The starting point here was an antibody Fv aimed at a carrier domain-containing protein from the PVC group of bacteria. Every outcome and contact below is a structure prediction model's reading of the interface, not something measured at the bench. Residue numbers simply run along each chain as shown.

Target: MKDNKDIVKKITDYIATNYSDRVDMTRLPMQGGLISYLGIDSMHSLEILIDMESIFGIEITDELLSIKLVDNVEYLTETISRILCKTG
Starting design (heavy and light chains): VH: EVKLVESGGGLVQPGGSRKLSCAASGFTFRTYGMAWVRQAPGKGPEWVAFIIVVFNEEYYADTVTGRFTISRENAKNTLYLEMSSLRSEDTAMYYCARINPRGEYGRPIDYWGQGTSVTVSS VL: DVVMTQTPLSLPVSLGDQASISCRSSQSLLDSLGNIYLHWYLQKPGQSPKLLIYKVSNRFSGVPDRFSGSGSGTDFTLKISRVEAEDLGVYFCSQFTSYPYTFGGGTKLEIK

The predicted pose of the binder on its target:
């Protein structure tokens, strides 16, 4: 079972791989505001969630889908941790 | 195999209403953006409306704003277009369209249904 | 709105010929992330459009390598190296860079 530090690292590594040319990774907002910071739209946001499912081997069900999941790295981390613990 | 099957078209008088449906199968419906695209005879396609589930976001062409409503039921794998205050210029083949969310593909429409015809005539 | 202009409107060919279809946009299709979301579709008679080329030059799954796309900025080209009967129909370019998404008016590839 991965701890939250491992989950956060995979998320931030994903962001660095896909967005680092355009953003300062040392200023990455972790508690809200990621959507505006990355300058992404709804299709980017859907793509990010699909990638999180693949990276972590999970299914994010319709009940869990929200803007907050993409916009808030800490909330996304907690949600992924909960899903992994339940399947684990 | 990806399948998109539209229904609900037909002849309608100006000012009338119609509700189109699109039954989707062969893919995980909730992970795709969905759209309605129309094509008048002899013309290129025209984007009408588009919806994604993550933000409950609905986007409309200016030509239909306030008259058309796009919606989806993920549990039923179904996309809808409610059309009201129909005009002769709304006459077209209406296609259900799946939008690939992947930026590496450029988020194209990767599959189209066969279409359902809507004719607005007195 | 970004206007997509295709030339020619009609392109008569003999089977085995090379064909070239032009698409011009009213403004640059390069987005802030360095991507160009220009796509090509083929609509065969009596059918709906099908994706042919995505992001200027990439063939969609199952598309033969006789199709190639090129271009940048506002000027894009689709080429067919050896036209076959199954290639006949109407070709549409489209841009998905800026809302609203727009399509060209089409180029009909037909037999002389």

The starting antibody sat mostly on one target helix, around Ser42 to Asp51, and reached over to the loop near Glu59 and Ile60. The heavy chain did nearly all the work. In CDR-H2, Phe50, Ile52, Val54 and Phe55 covered a greasy patch that included target Met43, Leu49 and Ile67, while Glu57 and Tyr59 hydrogen-bonded to target Ser42. Three arginines faced the target's acids: heavy-chain Arg30 paired with Glu53 and Glu59, Arg102 with Asp51, and Arg107 with Glu47. The light chain contributed only Leu33, resting on target Arg22.

In the heavy-chain Gly33Tyr/Phe55Leu/Ile99Phe mutant, the binder's predicted hold on the target was far weaker, so the starting design remained the running best. Gly33 in CDR-H1 had only grazed target Met43 and Leu46. Phe55 in CDR-H2 had covered Ile35, Ser42, Ser45 and Ile67, and Ile99 in CDR-H3 had sat on Met43. The model could not place the mutant reliably, so there are no new contacts to read. Extra bulk at 33 and 99 may have crowded the interface, but the three swaps can't be separated.

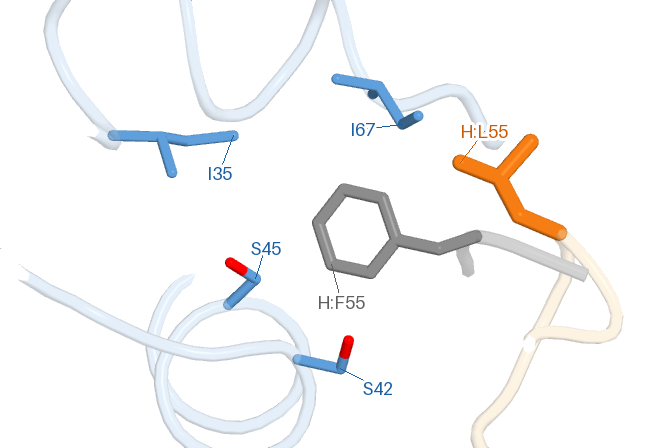
Heavy-chain Phe55Leu laid onto the earlier design's pose, old side chain gray and new one orange, with target Ile35, Ser42, Ser45 and Ile67 in blue. Throughout, dashed lines are the polar contacts of just the one model drawn; the description keeps to bonds found in a majority of the models.

Modeling suggested that, upon heavy-chain Arg102Asn/Arg107Met with light-chain Leu33Gln, the binder lost a great deal of affinity for the target. The running best stood. Both arginines are in CDR-H3, where Arg102 had paired with target Asp51 and Arg107 with Glu47, the latter also lying against Met43 and His44. Light-chain Leu33, in CDR-L1, had touched Arg22. The mutant's pose was too uncertain to show what replaced any of this. Removing two positive charges that faced acids is the likeliest problem.

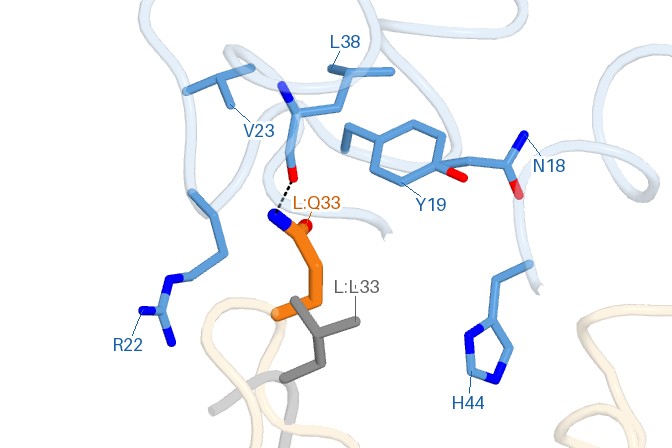
Light-chain Leu33Gln near target Asn18, Tyr19, Arg22, Val23, Leu38 and His44.

Record for heavy-chain Thr31Asp with light-chain Leu33Gly/Thr97Gly. Predicted outcome: loss of affinity, and no change to the running best. Thr31, in CDR-H1, had rested on target Ile50, and light-chain Leu33 on Arg22. Thr97, in CDR-L3, had no lasting contact to lose. The new contacts couldn't be resolved. An aspartate at 31 puts a negative charge close to an acidic stretch of the target, which plausibly hurt, though the glycine at light-chain 33 also gave up a side chain.

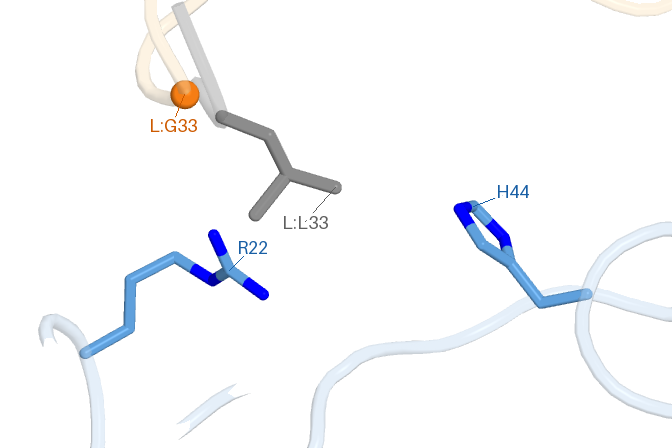
Light-chain Leu33Gly laid onto the earlier design's pose, with target Arg22 and His44.

According to the structural model, heavy-chain Phe50Arg/Ile52Arg/Phe55Pro sharply decreased binding to the target, and the mutant was dropped. All three positions are in CDR-H2. Phe50 had sat on target Met43, Ile52 on Ser42 and Met43, and Phe55 on Ile35, Ser42, Ser45 and Ile67. None of the replacements could be located with confidence. Two charged side chains where the target offers mainly greasy surface would be a poor match, and proline can't supply the broad contact of a phenylalanine.

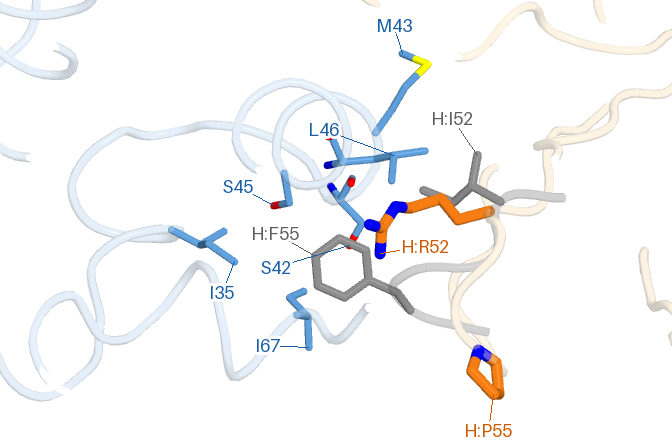
Heavy-chain Ile52Arg and Phe55Pro near target Ile35, Ser42, Met43, Ser45, Leu46 and Ile67.

Once heavy-chain Arg102Tyr/Glu104Asn and light-chain Leu33Gln were in the sequence, predicted affinity was much lower, so the running best carried on unchanged. Arg102 had held its salt bridge to target Asp51. Glu104, also in CDR-H3, had made only fleeting contact with Glu47, and light-chain Leu33 had covered Arg22. No dependable pose came back. Tyrosine is large and polar but has no positive charge to offer Asp51, which may explain much of the drop.

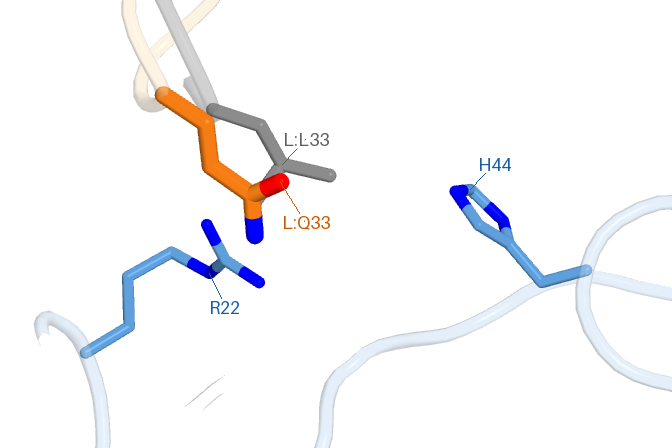
Light-chain Leu33Gln laid onto the earlier design's pose, with target Arg22 and His44.

Scored heavy-chain Arg30Lys/Pro101Tyr/Gly103Phe. Predicted verdict: loss, with the running best kept. Arg30 had bridged to target Glu53 and Glu59, and its side chain had hydrogen-bonded to the backbone of Ile60. Pro101 had lain on Leu46 and Ile50, while Gly103 had used its own backbone to hydrogen-bond Glu47. The mutant's contacts were unreadable. Lysine keeps the positive charge, so I'd suspect the two bulky aromatics in CDR-H3 first, but nothing here isolates them.

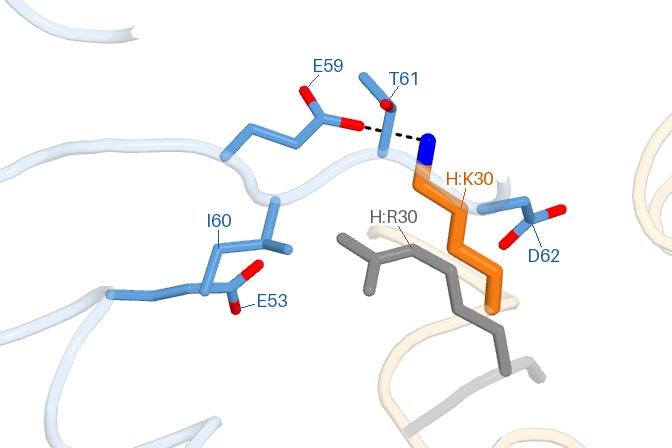
Heavy-chain Arg30Lys near target Glu53, Glu59, Ile60, Thr61 and Asp62.

In the heavy-chain Tyr32Glu/Glu57Thr mutant, the binder's predicted grip on the target was far weaker, and it was not carried forward. Tyr32, in CDR-H1, had just brushed target Leu46, and Glu57, in CDR-H2, had hydrogen-bonded to Ser42. What the new residues did is unknown, since the model settled on no clear arrangement. A fresh negative charge at 32, beside a greasy leucine on an acidic protein, is a reasonable suspect.

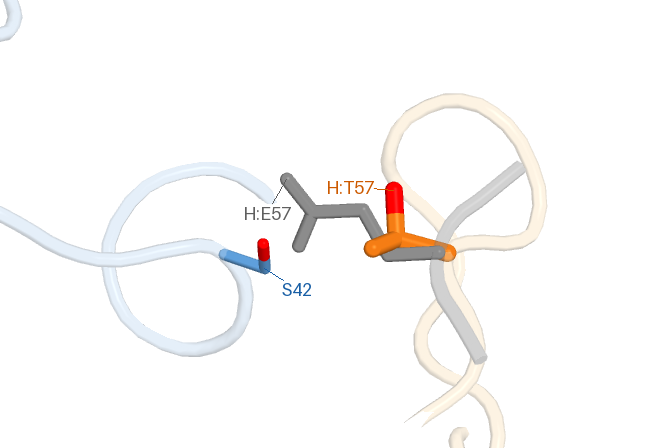
Heavy-chain Glu57Thr laid onto the earlier design's pose, with target Ser42.

Modeling suggested that, upon heavy-chain Thr31Ser/Ile52Val, the binder gained affinity for the target. This mutant became the running best. Ser31 stayed on target Ile50, just as Thr31 had. Val52 kept Ser42 and Met43 and added Leu46, whereas neighboring Phe50 lost its contact with Met43. Both swaps trimmed a side chain without changing its character, so a slightly closer fit is a fair guess; which one mattered more is open.

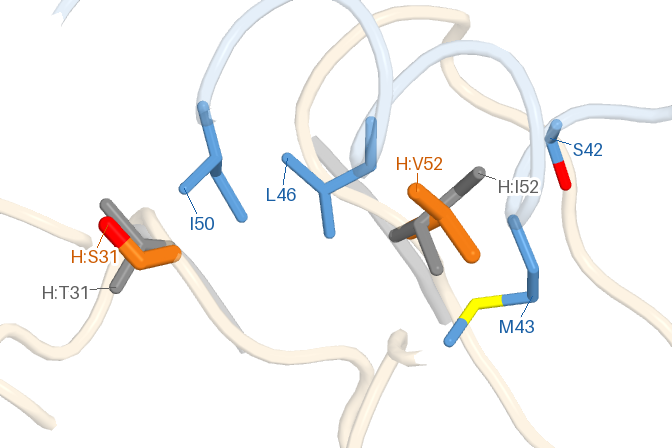
Heavy-chain Ile52Val and Thr31Ser near target Ser42, Met43, Leu46 and Ile50.

Record for heavy-chain Tyr32Leu/Phe55Arg. Predicted outcome: loss of affinity, so the Ser31/Val52 design stayed in front. Leu32 grazed target Leu46 much as Tyr32 had. Phe55 had covered Ser42, Ser45 and Ile67, but Arg55 found no lasting partner. Val54 picked up Asp62 and Glu57 picked up Ile67, while Glu57's hydrogen bond to Ser42 and Arg30's salt bridge to Glu59 disappeared. A charged side chain probably couldn't replace phenylalanine on that greasy patch.

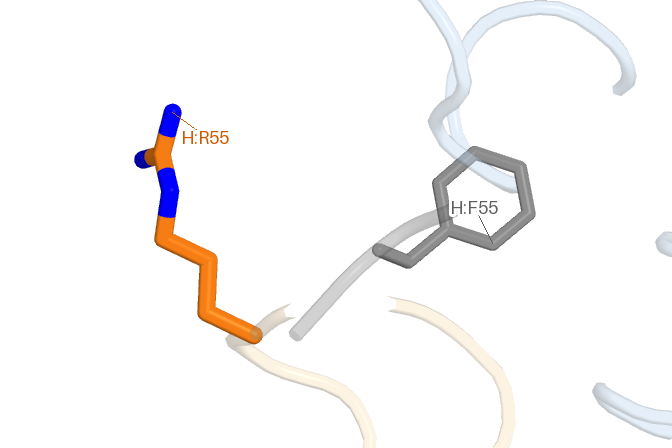
Heavy-chain Phe55Arg, with the old binder laid onto the new pose; no target residue is close enough to be drawn.

According to the structural model, heavy-chain Arg107Glu with light-chain Leu33Ile strongly decreased binding to the target. The running best held. Arg107 had bridged to target Glu47, hydrogen-bonded to His44 and lain over Met43 and His44. Light-chain Leu33 had covered Arg22. The mutant gave no trustworthy pose. Glutamate at 107 would face Glu47 with a matching negative charge, and that repulsion is the simplest explanation; leucine to isoleucine is a much milder change.

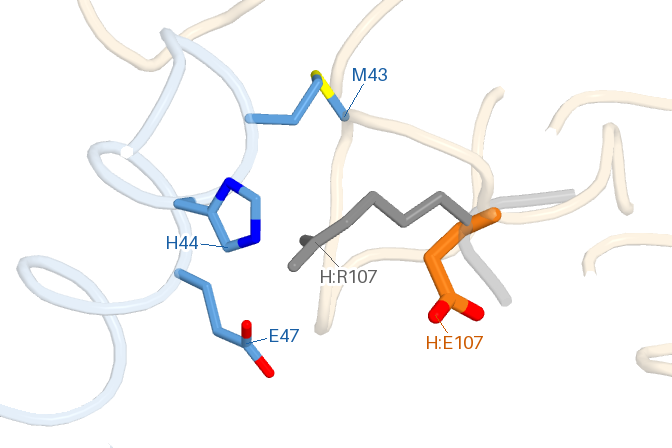
Heavy-chain Arg107Glu laid onto the earlier design's pose, with target Met43, His44 and Glu47.

Once heavy-chain Ser31Tyr/Glu57Ile/Ile99Phe was in the sequence, predicted affinity was much lower, and the running best did not move. Ser31 had rested on target Ile50, Glu57 had touched and hydrogen-bonded to Ser42, and Ile99 had sat on Met43. The new side chains had no reliable positions. Large aromatics at 31 and 99 may have been too big for the space, and isoleucine at 57 can't hydrogen-bond through its side chain. The blame can't be divided.

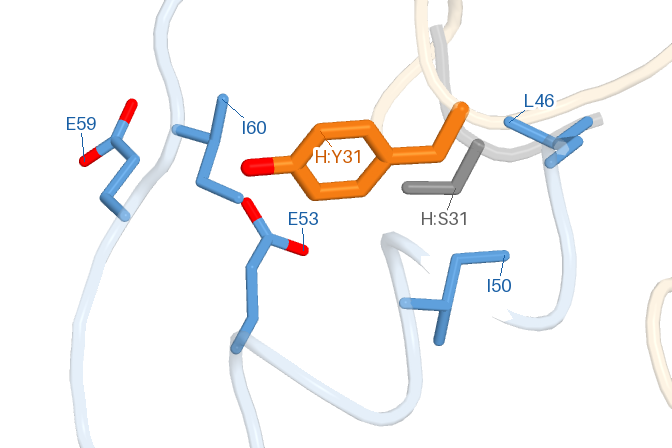
Heavy-chain Ser31Tyr laid onto the earlier design's pose, with target Leu46, Ile50, Glu53, Glu59 and Ile60.

Scored heavy-chain Arg30Tyr/Arg107Ile with light-chain Leu33Phe. Predicted verdict: large loss, and the running best remained. Arg30 had bridged to target Glu53 and Glu59 and bonded to the backbone of Ile60. Arg107 had paired with Glu47 and hydrogen-bonded to His44, and light-chain Leu33 had covered Arg22. The mutant's interface could not be read. Two positive charges went at once from opposite an acidic surface, which probably outweighed anything phenylalanine did at light-chain 33.

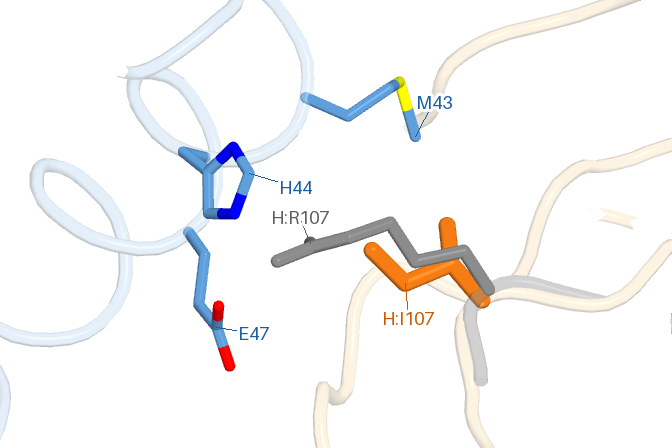
Heavy-chain Arg107Ile laid onto the earlier design's pose, with target Met43, His44 and Glu47.

In the heavy-chain Arg30Leu/Val54Ala mutant with light-chain Ser32Asn, the binder's predicted hold on the target was far stronger, making it the new running best. Leu30 gave up the contacts with Glu53, Glu59 and Ile60 and settled on target Asp62 and Leu65. Ala54 only skimmed Leu46 and Leu65, where Val54 had covered Leu49. Light-chain Asn32 brushed Arg22. Phe55 added Leu46, Leu49 and Ser66, though Ser31 let go of Ile50. The smaller alanine may have given Phe55 more room, but the three swaps came together.

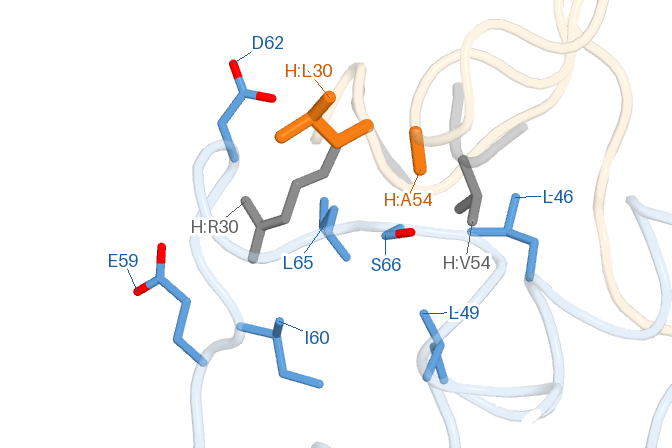
Heavy-chain Arg30Leu and Val54Ala near target Leu46, Leu49, Glu59, Ile60, Asp62, Leu65 and Ser66.

Modeling suggested that, upon heavy-chain Val52Tyr with light-chain Leu33Met, the binder lost much of its affinity for the target. The mutant was set aside. Val52 had nestled against target Ser42, Met43 and Leu46, and light-chain Leu33 against Arg22. No firm pose emerged to show the replacements. Tyrosine is far bulkier than valine, and position 52 probably had no space for it; methionine at light-chain 33 is a gentler swap.

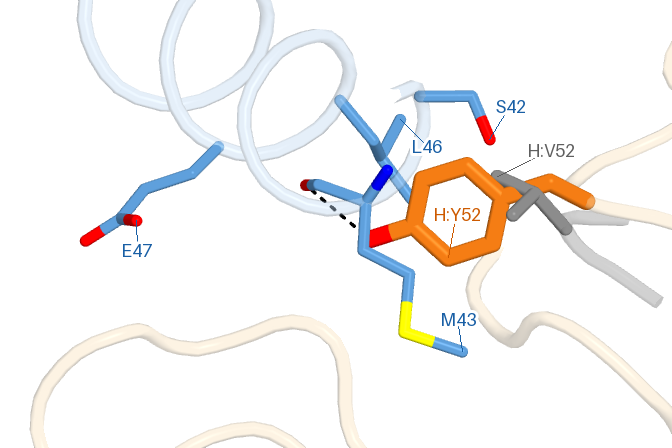
Heavy-chain Val52Tyr near target Ser42, Met43, Leu46 and Glu47.

Record for heavy-chain Phe29Leu/Leu30Arg with light-chain Leu33Tyr. Predicted outcome: gain of affinity, and a new running best. Arg30 regained a salt bridge to target Glu53 and stayed on Leu65, giving up Asp62. Light-chain Tyr33 kept Arg22 and added Tyr19. Residue 29, in CDR-H1, had no steady target contact before or after. A restored charge pair and a broader aromatic surface both make sense here, but their shares are unknown.

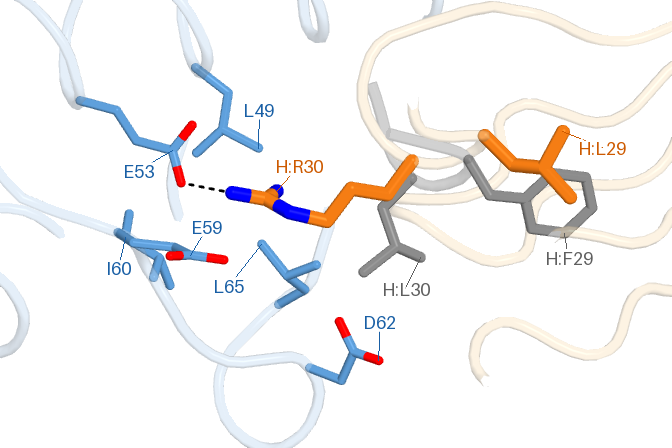
Heavy-chain Leu30Arg and Phe29Leu near target Leu49, Glu53, Glu59, Ile60, Asp62 and Leu65.

According to the structural model, heavy-chain Pro101Phe/Arg107Met greatly decreased binding to the target, leaving the running best in place. Phe101 kept target Leu46 and swapped Glu47 for Met43. Met107 still touched His44 and Glu47, and reached Met43, but lost the salt bridge to Glu47 and the hydrogen bond to His44. Val52 came away from Ser42 and Met43. Arg30 gained bridges to Glu59 and Asp62, evidently without compensating. The lost charge pair at 107 is the likeliest cause.

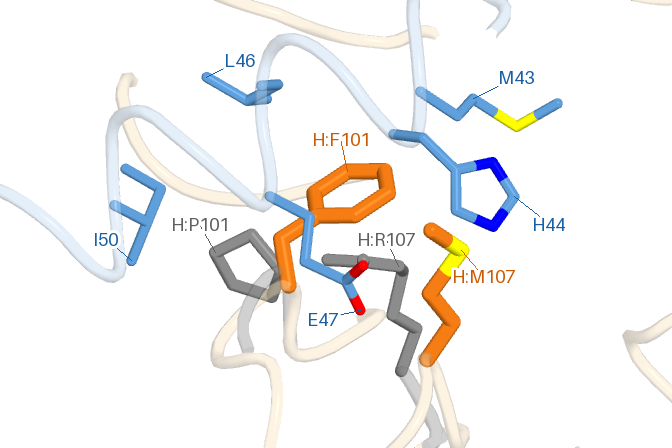
Heavy-chain Arg107Met and Pro101Phe, with the old binder laid onto the new pose, near target Met43, His44, Leu46, Glu47 and Ile50.

The best design overall was therefore the one with heavy-chain Leu29, Arg30, Ser31, Val52 and Ala54 and light-chain Asn32 and Tyr33, predicted to bind far more strongly than the start.

Final design (heavy and light chains): VH: EVKLVESGGGLVQPGGSRKLSCAASGFTLRSYGMAWVRQAPGKGPEWVAFIVVAFNEEYYADTVTGRFTISRENAKNTLYLEMSSLRSEDTAMYYCARINPRGEYGRPIDYWGQGTSVTVSS VL: DVVMTQTPLSLPVSLGDQASISCRSSQSLLDNYGNIYLHWYLQKPGQSPKLLIYKVSNRFSGVPDRFSGSGSGTDFTLKISRVEAEDLGVYFCSQFTSYPYTFGGGTKLEIK

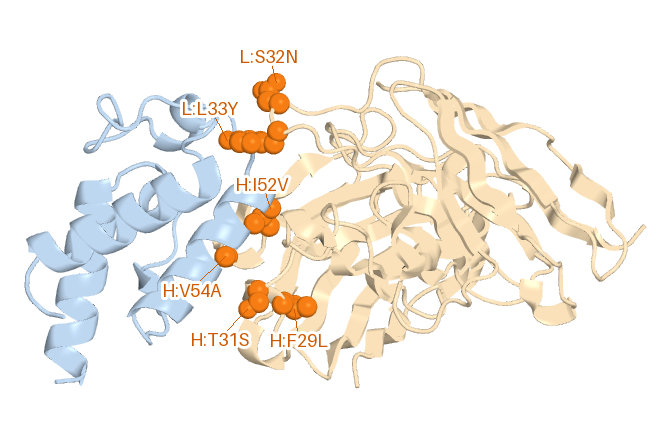
The whole final complex, target pale blue and binder pale orange, with the side chains that differ from the start as orange spheres.

So what does this target want? The predictions favor positive charge in CDR-H3: Arg102 against target Glu47 and Asp51, and Arg107 against Glu47 and His44. Every mutant that replaced either one lost, though always alongside other swaps. Gly103 is best left alone too, as its backbone bonds Glu47.

In CDR-H2, they favor a greasy surface of the right size: Phe55 across Ser45, Leu46, Leu49, Ser66 and Ile67, a compact valine at 52, and a small alanine at 54. Avoid arginine at 50, 52 or 55, and tyrosine at 52. Tyr59, never altered, kept its hydrogen bond to Ser42. Glu57 is less clear: its replacements came in losing mutants, yet its own bond to Ser42 is absent from the final interface.

Position 30 is more forgiving. Leucine and arginine each appeared in a gain, with arginine able to pair with Glu53. At 31, small residues did well, while aspartate and tyrosine appeared only in losses. Ile99 and Pro101 also look best unchanged, since larger aromatics there never came with a gain.

On the light chain, Tyr33 over Tyr19 and Arg22 is the favored choice, but the alternatives were tested beside riskier heavy-chain or glycine swaps, so they aren't ruled out. In short, the predictions favor keeping the arginines opposite the acids, keeping the CDR-H2 patch greasy and compact, and adding no negative charge near this acidic surface.